The starting design is a 118-residue nanobody that finds no convincing position on its target, cystatin Pr15a from Reduviidae. Every complex described here is a computed model, and every binding outcome is a prediction drawn from such models, not a measurement.

Target: MFTVKLLAFMVVAVSLQHLAEATPKVCAGCPVEVDPNREDIKKSLAHVMAAKNSPDELVRIIKASTQVVNGIKYKVVFEVKNPSTNQVKICKTAYVSRPWEYEGYNVLEFGCKA

Starting binder: EVQLQESGGGLVQAGGSLRLSCAASGSSISDDTVGWYRQAPGKQREVVAVILGPDYTDYVDSVKGRFTISRDNAKNTVYLQMNSLKPEDTAVYYCNVTRIGSGPKSEWGKGTLVTVSS

Predicted starting complex, target first:
């Protein structure tokens, strides 16, 4: 009975630690969730969508994270709408900027689900 | 077209401090991704610190708590305050501006040498 409380406490403690790790001081090199409306997120996503020849229009960015690794890695969750069919999809993408190695972005993932 | 000029490098003892400046001319960098990169002899260039929005900064783990990146938009200048310097911080430090506008384009400074003696 109290072992269940201990497990629940550890889950809560891990969740609080995970939230603290979303700040720069807690988790070295971990992704940091950022304001999805930041100009750098909007601009970089627009280039990635264009590079993928996406027929969709961006509706909104739902969430985004950045990470300083070997370069700057972006992960973005966003909503799009096909202007011809009005179909709405939720998309996820991951891309990396390494300006000493290449121009633009190296797209690791790009996928959408209705 | 933007041109970048770094300054503030030099020789400093371990534990000391330096402030690097990256002055931009030609156009404003206030809305661009800006950052400091470094290259030690025989190694690839690596990210040190970046500004990814008005106030969002991030750092490579080895410099967190010791280095601070900032931007003064009135002076069109990016700074890197380097405290508690270590010999492994010895490198040529480069400023970079990544313009995303009508096409992603990076501009680099010529670099400034930082040497940290033990």
């Amino acid at each position: 009975m109290f072992t269940v409380k201990l497990l629940a406490f550890m889950v809560v403690a891990v969740s609080l630690q995970h939230l603290a790790e979303a700040t720069p001081k807690v988790c070295a090199g971990c992704p940091v969730e950022v304001d999805p409306n930041r100009e750098d997120i909007k601009k970089s996503l627009a280039h990635v969508m264009a590079a993928k020849n996406s027929p969709d229009e961006l509706v909104r960015i739902i969430k985004a994270s950045t990470q300083v690794v070997n370069g700057i890695k972006y992960k973005v969750v966003f909503e799009v709408k096909n202007p011809s069919t009005n179909q709405v999809k939720i998309c996820k993408t991951a891309y990396v900027s390494r300006p000493w190695e290449y121009e633009g972005y190296n797209v690791l993932e790009f996928g959408c689900k209705a | 077209e933007v041109q970048l000029q770094e300054s503030g490098g030099g020789l400093v003892q371990a534990g000391g401090s330096l402030r690097l400046s990256c002055a931009a001319s030609g156009s404003s960098i206030s809305d661009d991704t800006v950052g400091w990169y470094r290259q030690a002899p025989g190694k690839q260039r690596e990210v040190v610190a970046v500004i990814l929005g008005p106030d969002y900064t991030d750092y490579v783990d080895s410099v967190k708590g010791r280095f601070t990146i900032s931007r003064d938009n009135a002076k069109n200048t990016v700074y890197l305050q380097m405290n508690s310097l270590k010999p492994e911080d010895t490198a040529v430090y480069y400023c970079n501006v990544t313009r995303i506008g009508s096409g992603p384009k990076s501009e680099w400074g010529k670099g400034t040498l930082v040497t940290v003696s033990s």

Numbering is sequential along each chain, not by an antibody scheme. Residues belong to the binder unless identified as the target's.

## Variant 1: CDR3 proline

With no settled pose, Pro104 has no identifiable partners. What does Pro104→Tyr do?

Prediction: It comes out far ahead and becomes the working design. Tyr104 lies against target His47, Glu103, Gly104 and Tyr105. The aromatic ring probably supplies packing surface, and removing proline may also free the loop.

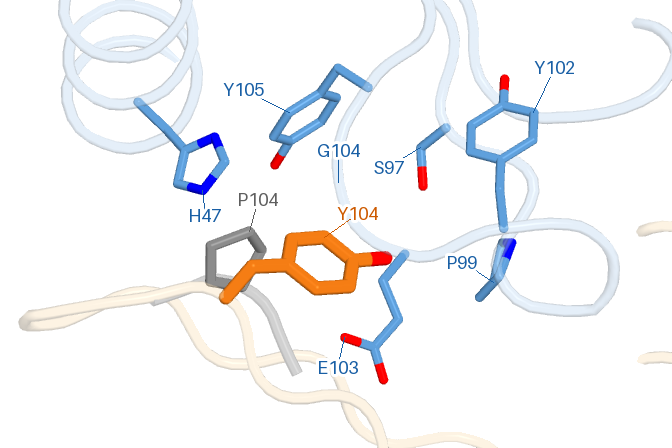
Pro104→Tyr, with the old side chain gray, the new one orange, and target residues including His47 and Tyr105 blue. Each close-up shows one of several predicted models, with close polar atoms joined by dashes; some don't hold up in repeat predictions, and the text doesn't count them.

## Variant 2: CDR1 and CDR2

Asp31 grazes target Lys43, while Asp58 rests on target Val68 and Tyr59 brushes it. How does Asp31→Tyr/Asp58→Glu/Tyr59→Thr fare?

Prediction: It falls far behind. No reliable pose remains to show which substitution is responsible.

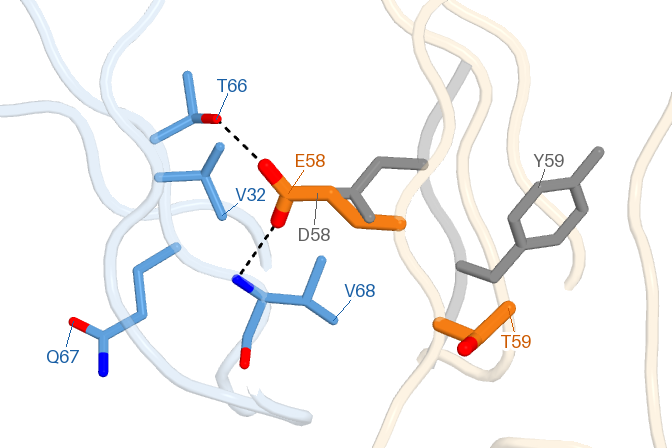
Asp58→Glu/Tyr59→Thr near target Thr66 and Val68.

## Variant 3: all three loops

Asp31 brushes target Lys43, Leu52 meets target Arg38, Thr66 and Ile72, and Tyr104 covers target His47 and Glu103 through Tyr105. What follows from Asp31→Asn/Leu52→Trp/Tyr104→Met?

Prediction: The variant lands far behind. Trp52 hydrogen-bonds to target Tyr74, but Asn31 has no steady partner and Met104 keeps only target Gly104 and Tyr105. Val47 and Tyr56 lose their packing on target Trp100 and Val34, respectively. These losses may outweigh the new bond.

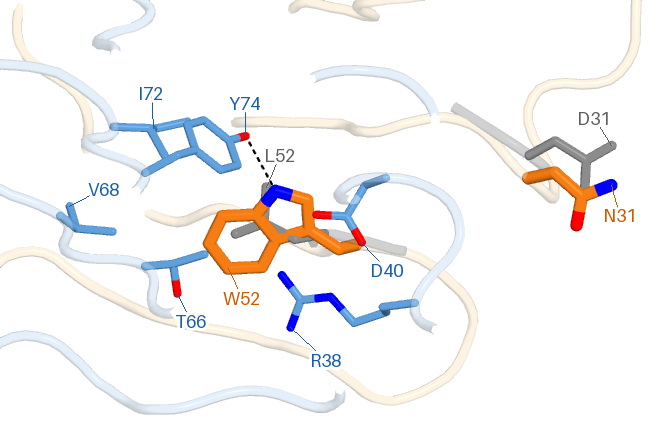
Leu52→Trp/Asp31→Asn with target Arg38, Asp40 and Tyr74.

## Variant 4: CDR2 and CDR3

Leu52 leans on target Arg38, Pro54 skims the same residue, and Tyr104 sits by target Tyr105. Does Leu52→Glu/Pro54→Ala/Tyr104→His help?

Prediction: It comes out far behind, without a dependable pose. Placing a charge where leucine met the nonpolar target Ile72 is one possible cost.

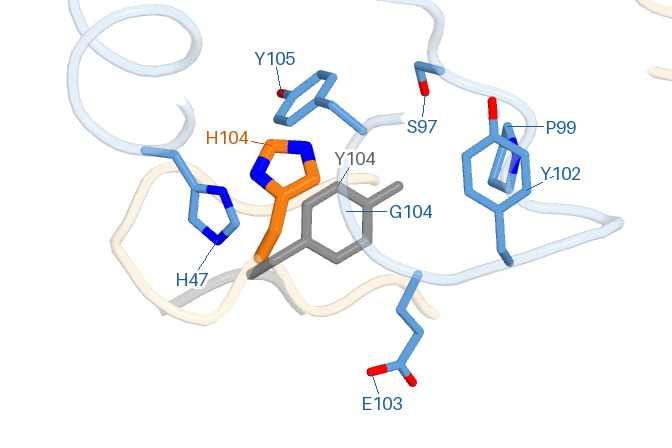
Tyr104→His overlaid on the earlier pose, beside target His47 and Tyr105.

## Variant 5: positions 52, 53 and 100

Leu52 touches target Arg38, Thr66 and Ile72, Gly53 makes a backbone hydrogen bond with target Asp40, and Ile100 meets target Lys43 and Tyr105. What about Leu52→His/Gly53→Asp/Ile100→Leu?

Prediction: This comes out ahead, and all three substitutions enter the working design. His52 hydrogen-bonds to target Arg38 and Asp40, Asp53 grazes target Glu39, and Leu100 adds target Ser44 to isoleucine's partners. Tyr56 gains a hydrogen bond to target Asp35, while Asp58 gains a salt bridge to target Arg38 and a hydrogen bond to target Thr66. This polar network plausibly outweighs packing lost at target Val34, Val68 and Pro99.

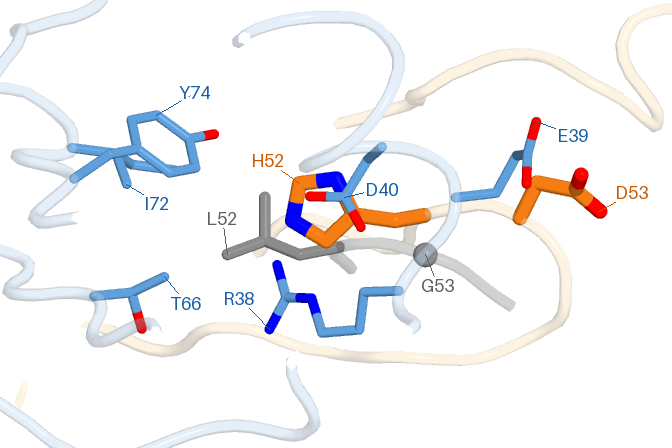
Leu52→His/Gly53→Asp with target Arg38, Glu39 and Asp40.

## Variant 6: positions 53, 56 and 103

Asp53 skims target Glu39, Tyr56 engages target Asp35 and Arg38, and Gly103 has no regular partner. Where does Asp53→Asn/Tyr56→Leu/Gly103→Arg land?

Prediction: Far behind, with its placement uncertain. Leucine's side chain cannot hydrogen-bond to target Asp35, which may contribute.

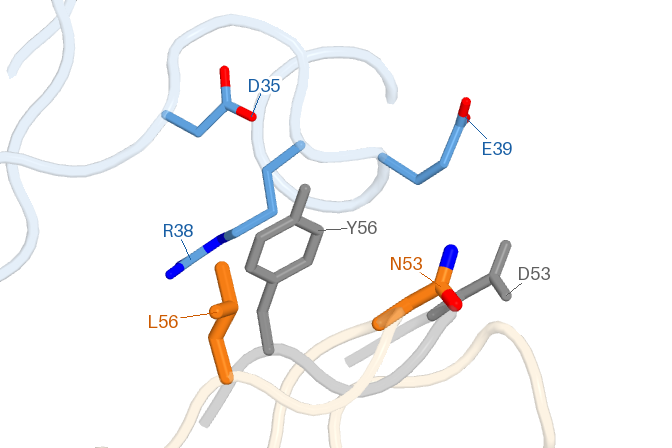
Tyr56→Leu/Asp53→Asn near target Asp35, Arg38 and Glu39.

## Variant 7: positions 57, 58 and 100

Thr57 brushes target Arg38, Asp58 pairs with that arginine, and Leu100 rests on target Lys43, Ser44 and Tyr105. How does Thr57→Asp/Asp58→Thr/Leu100→Gln compare?

Prediction: It drops far behind and has no clear pose. An acid moved one position along may miss the arginine, and glutamine may pack less well than leucine.

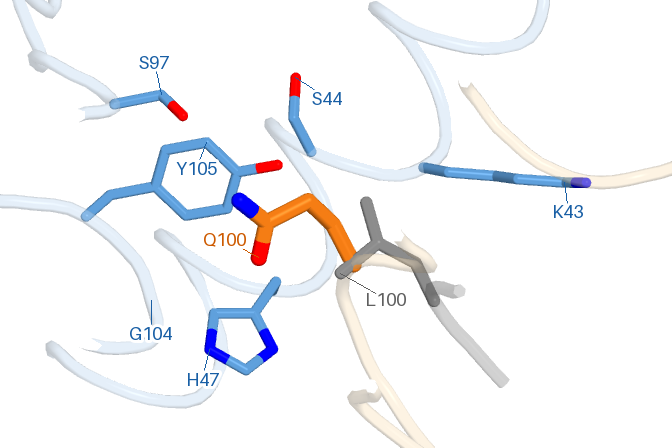
Leu100→Gln overlaid on the earlier pose, near target Lys43, Ser44 and Tyr105.

## Variant 8: two rings and a glycine

His52 bonds to target Arg38 and Asp40, Asp53 grazes target Glu39, and Tyr104 lies along target Glu103 through Tyr105. What does His52→Tyr/Asp53→Gly/Tyr104→Phe bring?

Prediction: The combination comes out far behind. Phe104 retains its neighbors, but Gly53 loses touch and Tyr52 packs without histidine's hydrogen bonds. Tyr56's hydrogen bond and Asp58's salt bridge also disappear, suggesting a disrupted polar network that regained packing on target Val68 and Pro99 cannot offset.

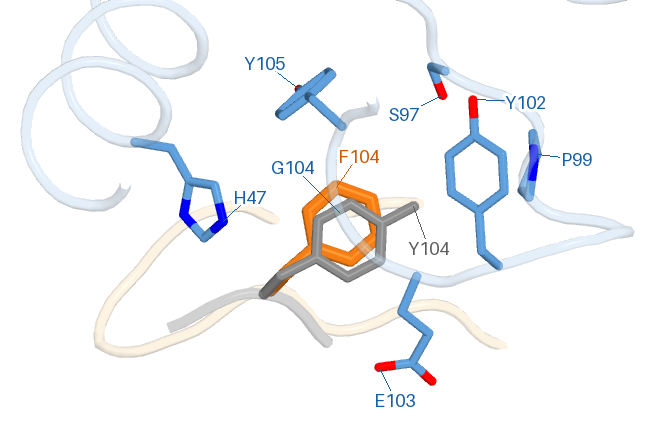
Tyr104→Phe beside target Glu103, Gly104 and Tyr105.

## Variant 9: three asparagines

His52, Tyr56 and Asp58 together bond to target Asp35, Arg38, Asp40 and Thr66. How does His52→Asn/Tyr56→Asn/Asp58→Asn do?

Prediction: It ends far behind, lacking a settled pose. Asparagine is polar, but probably cannot replace the rings' reach or aspartate's charge.

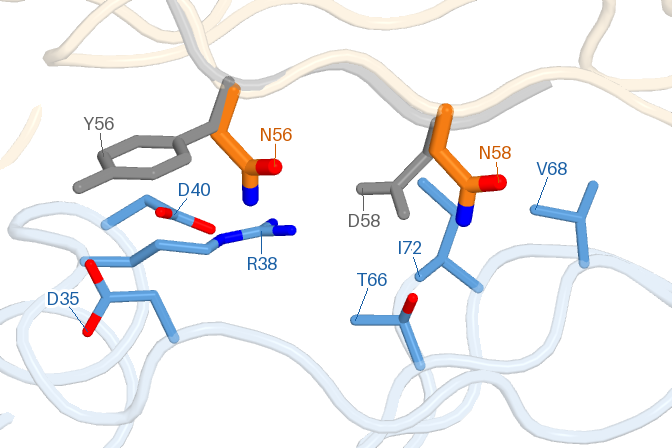
Asp58→Asn/Tyr56→Asn overlaid on the earlier pose, with target Asp35, Arg38 and Thr66.

## Variant 10: a charge reversal

Asp53 makes only glancing contact with target Glu39, another acid. What does Asp53→Arg change?

Prediction: It comes out about level, so the working design keeps Asp53. Arg53 forms a salt bridge with target Glu39, perhaps one whose attraction is offset by the cost of shedding water.

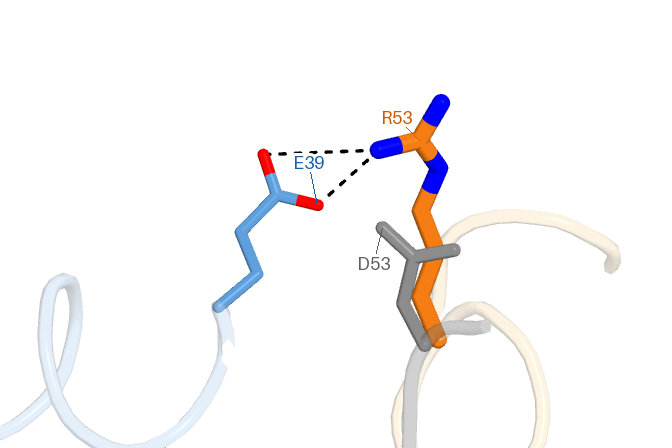
Asp53→Arg beside target Glu39.

## Variant 11: starting residues revisited

His52 bonds to target Arg38 and Asp40, while Leu100 and Tyr104 both touch target Tyr105. What happens with His52→Leu/Leu100→Ile/Tyr104→Pro?

Prediction: The design falls far behind and, like the start, has no trustworthy pose. Proline is a likely contributor, given variant 1.

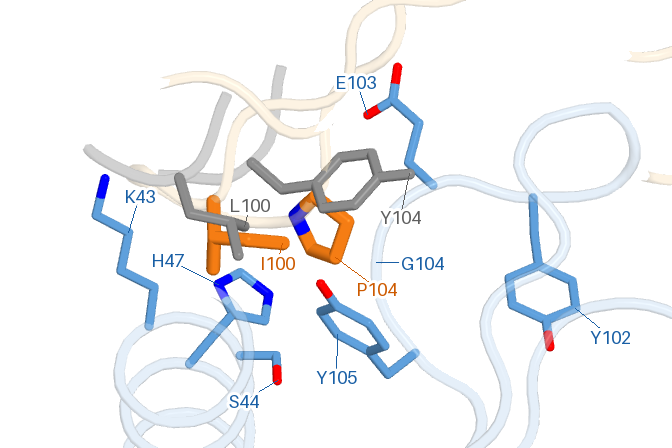
Tyr104→Pro/Leu100→Ile overlaid on the earlier pose, near target Lys43 and Tyr105.

## Variant 12: positions 56, 57 and 104

Tyr56 hydrogen-bonds to target Asp35, Thr57 skims target Arg38, and Tyr104 contacts target Glu103 through Tyr105. Does Tyr56→Phe/Thr57→Arg/Tyr104→Arg suit these neighbors?

Prediction: It comes out far behind. Neither arginine finds a lasting partner, Phe56 keeps only target Arg38, and His52 loses its bond to that residue. Gains elsewhere, including a salt bridge from Asp53 to target Lys43, apparently cannot compensate.

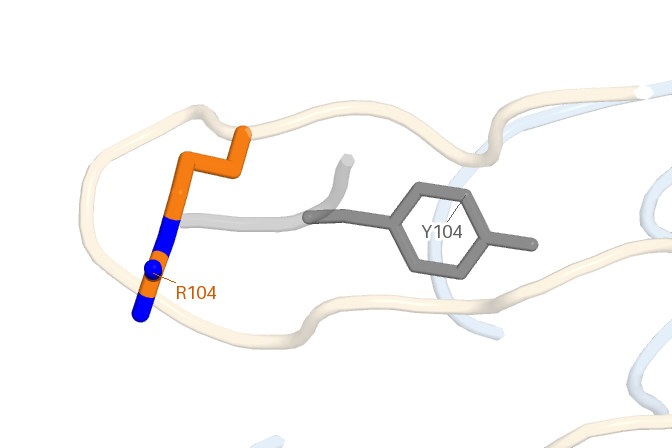
Tyr104→Arg with the old binder overlaid on the new pose and no target residue close enough to draw.

## Variant 13: one hydroxyl

Tyr104 rests against target Glu103, Gly104 and Tyr105. How does Tyr104→Phe fare alone?

Prediction: It comes out behind. The ring keeps the same partners, so its contacts do not explain the result. Elsewhere Asp53 pairs with target Lys43, while Asp58 approaches target Asp40, a possible repulsion.

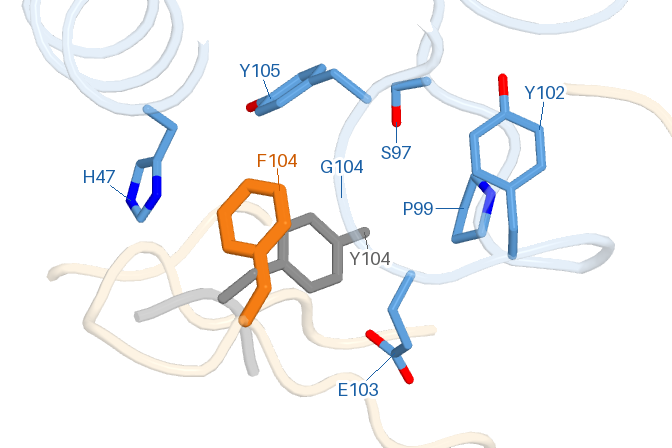
Tyr104→Phe with target His47, Glu103 and Tyr105.

## Variant 14: positions 54, 98 and 106

Pro54, Thr98 and Ser106 make no consistent contact with the target. What comes of Pro54→Gly/Thr98→Ile/Ser106→Asn?

Prediction: The variant moves ahead and becomes the working design. Ile98 settles against target Pro99, Asn106 brushes target Pro99 and Glu103, and Gly54 remains unengaged. Asn96 regains target Pro99, while Asp53 packs against target Glu39 and forms a salt bridge with target Lys43. Nonpolar packing on the proline may help, though no substitution can be credited alone.

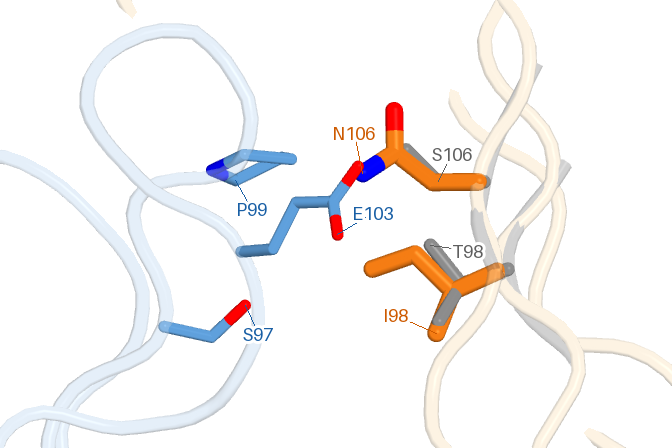
Thr98→Ile/Ser106→Asn near target Ser97, Pro99 and Glu103.

## Variant 15: CDR1 and CDR3

Thr33 grazes target Asp40, and Leu100 and Tyr104 share target Tyr105. Where does Thr33→Tyr/Leu100→Ile/Tyr104→Phe stand?

Prediction: Far behind, with no reliable placement. Phe104 was already unfavorable alone, and a bulky ring at 33 might add crowding.

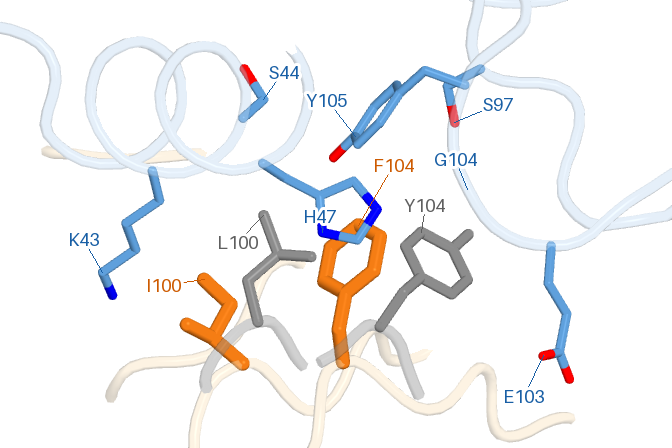
Tyr104→Phe/Leu100→Ile overlaid on the earlier pose, beside target Lys43, Ser44 and Tyr105.

## Variant 16: positions 58, 59 and 106

Asp58 bonds to target Arg38 and Thr66, Tyr59 skims target Val68, and Asn106 brushes target Pro99 and Glu103. What does Asp58→Phe/Tyr59→Ser/Asn106→Arg yield?

Prediction: It comes out far behind, its pose unresolved. Losing Asp58's salt bridge is a plausible cause, though not an isolated one.

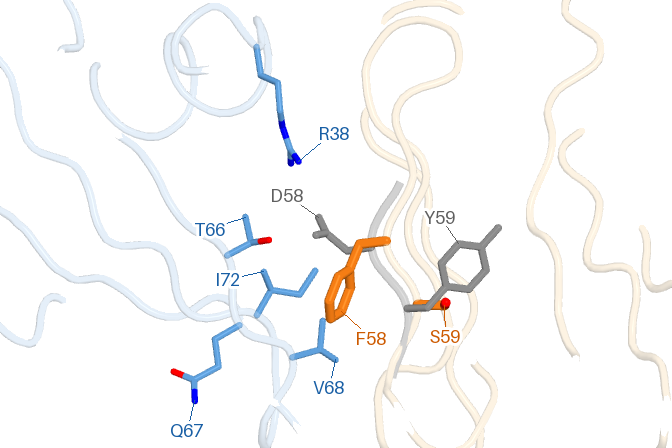
Asp58→Phe/Tyr59→Ser overlaid on the earlier pose, with target Arg38, Thr66 and Val68.

## What the predictions favor

The best design is variant 14, far ahead of the start in the prediction and with a confidently modeled interface. It carries Leu52→His/Gly53→Asp/Pro54→Gly/Thr98→Ile/Ile100→Leu/Pro104→Tyr/Ser106→Asn.

Final binder: EVQLQESGGGLVQAGGSLRLSCAASGSSISDDTVGWYRQAPGKQREVVAVIHDGDYTDYVDSVKGRFTISRDNAKNTVYLQMNSLKPEDTAVYYCNVIRLGSGYKNEWGKGTLVTVSS

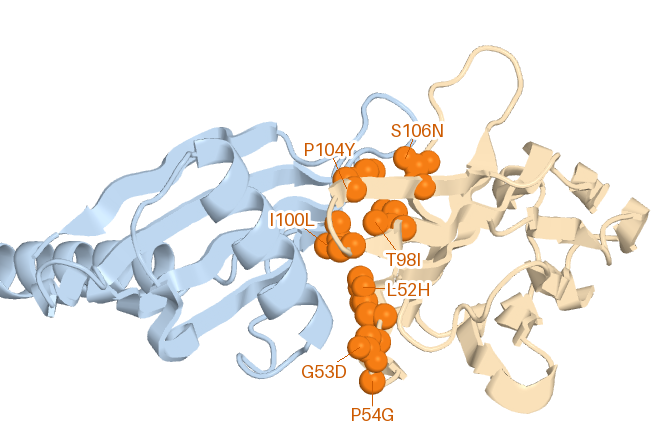
The final complex, with the target pale blue, the binder pale orange and the substituted side chains as orange spheres.

In CDR3, the predictions favor tyrosine at 104 against target Glu103 through Tyr105, the preference best supported by single substitutions. Nonpolar Ile98 on target Pro99 and Leu100 on target Lys43, Ser44 and Tyr105 accompany it. In CDR2, they favor matched polar groups: His52 bonding to target Arg38 and Asp40, Tyr56 to target Asp35, and acidic Asp58 to target Arg38 and Thr66. The evidence for these five positions comes from combined substitutions.

The unvaried framework completes the modeled interface, with Tyr37, Arg45, Val47 and Trp108 around target Trp100, and Val50 and Val60 on target Ile72 and Val68, respectively.

The predictions argue against replacing Tyr104, even with phenylalanine, or stripping CDR2 of its polar network. They also caution against counting on an extra salt bridge, since the one from Arg53 brings no clear predicted gain.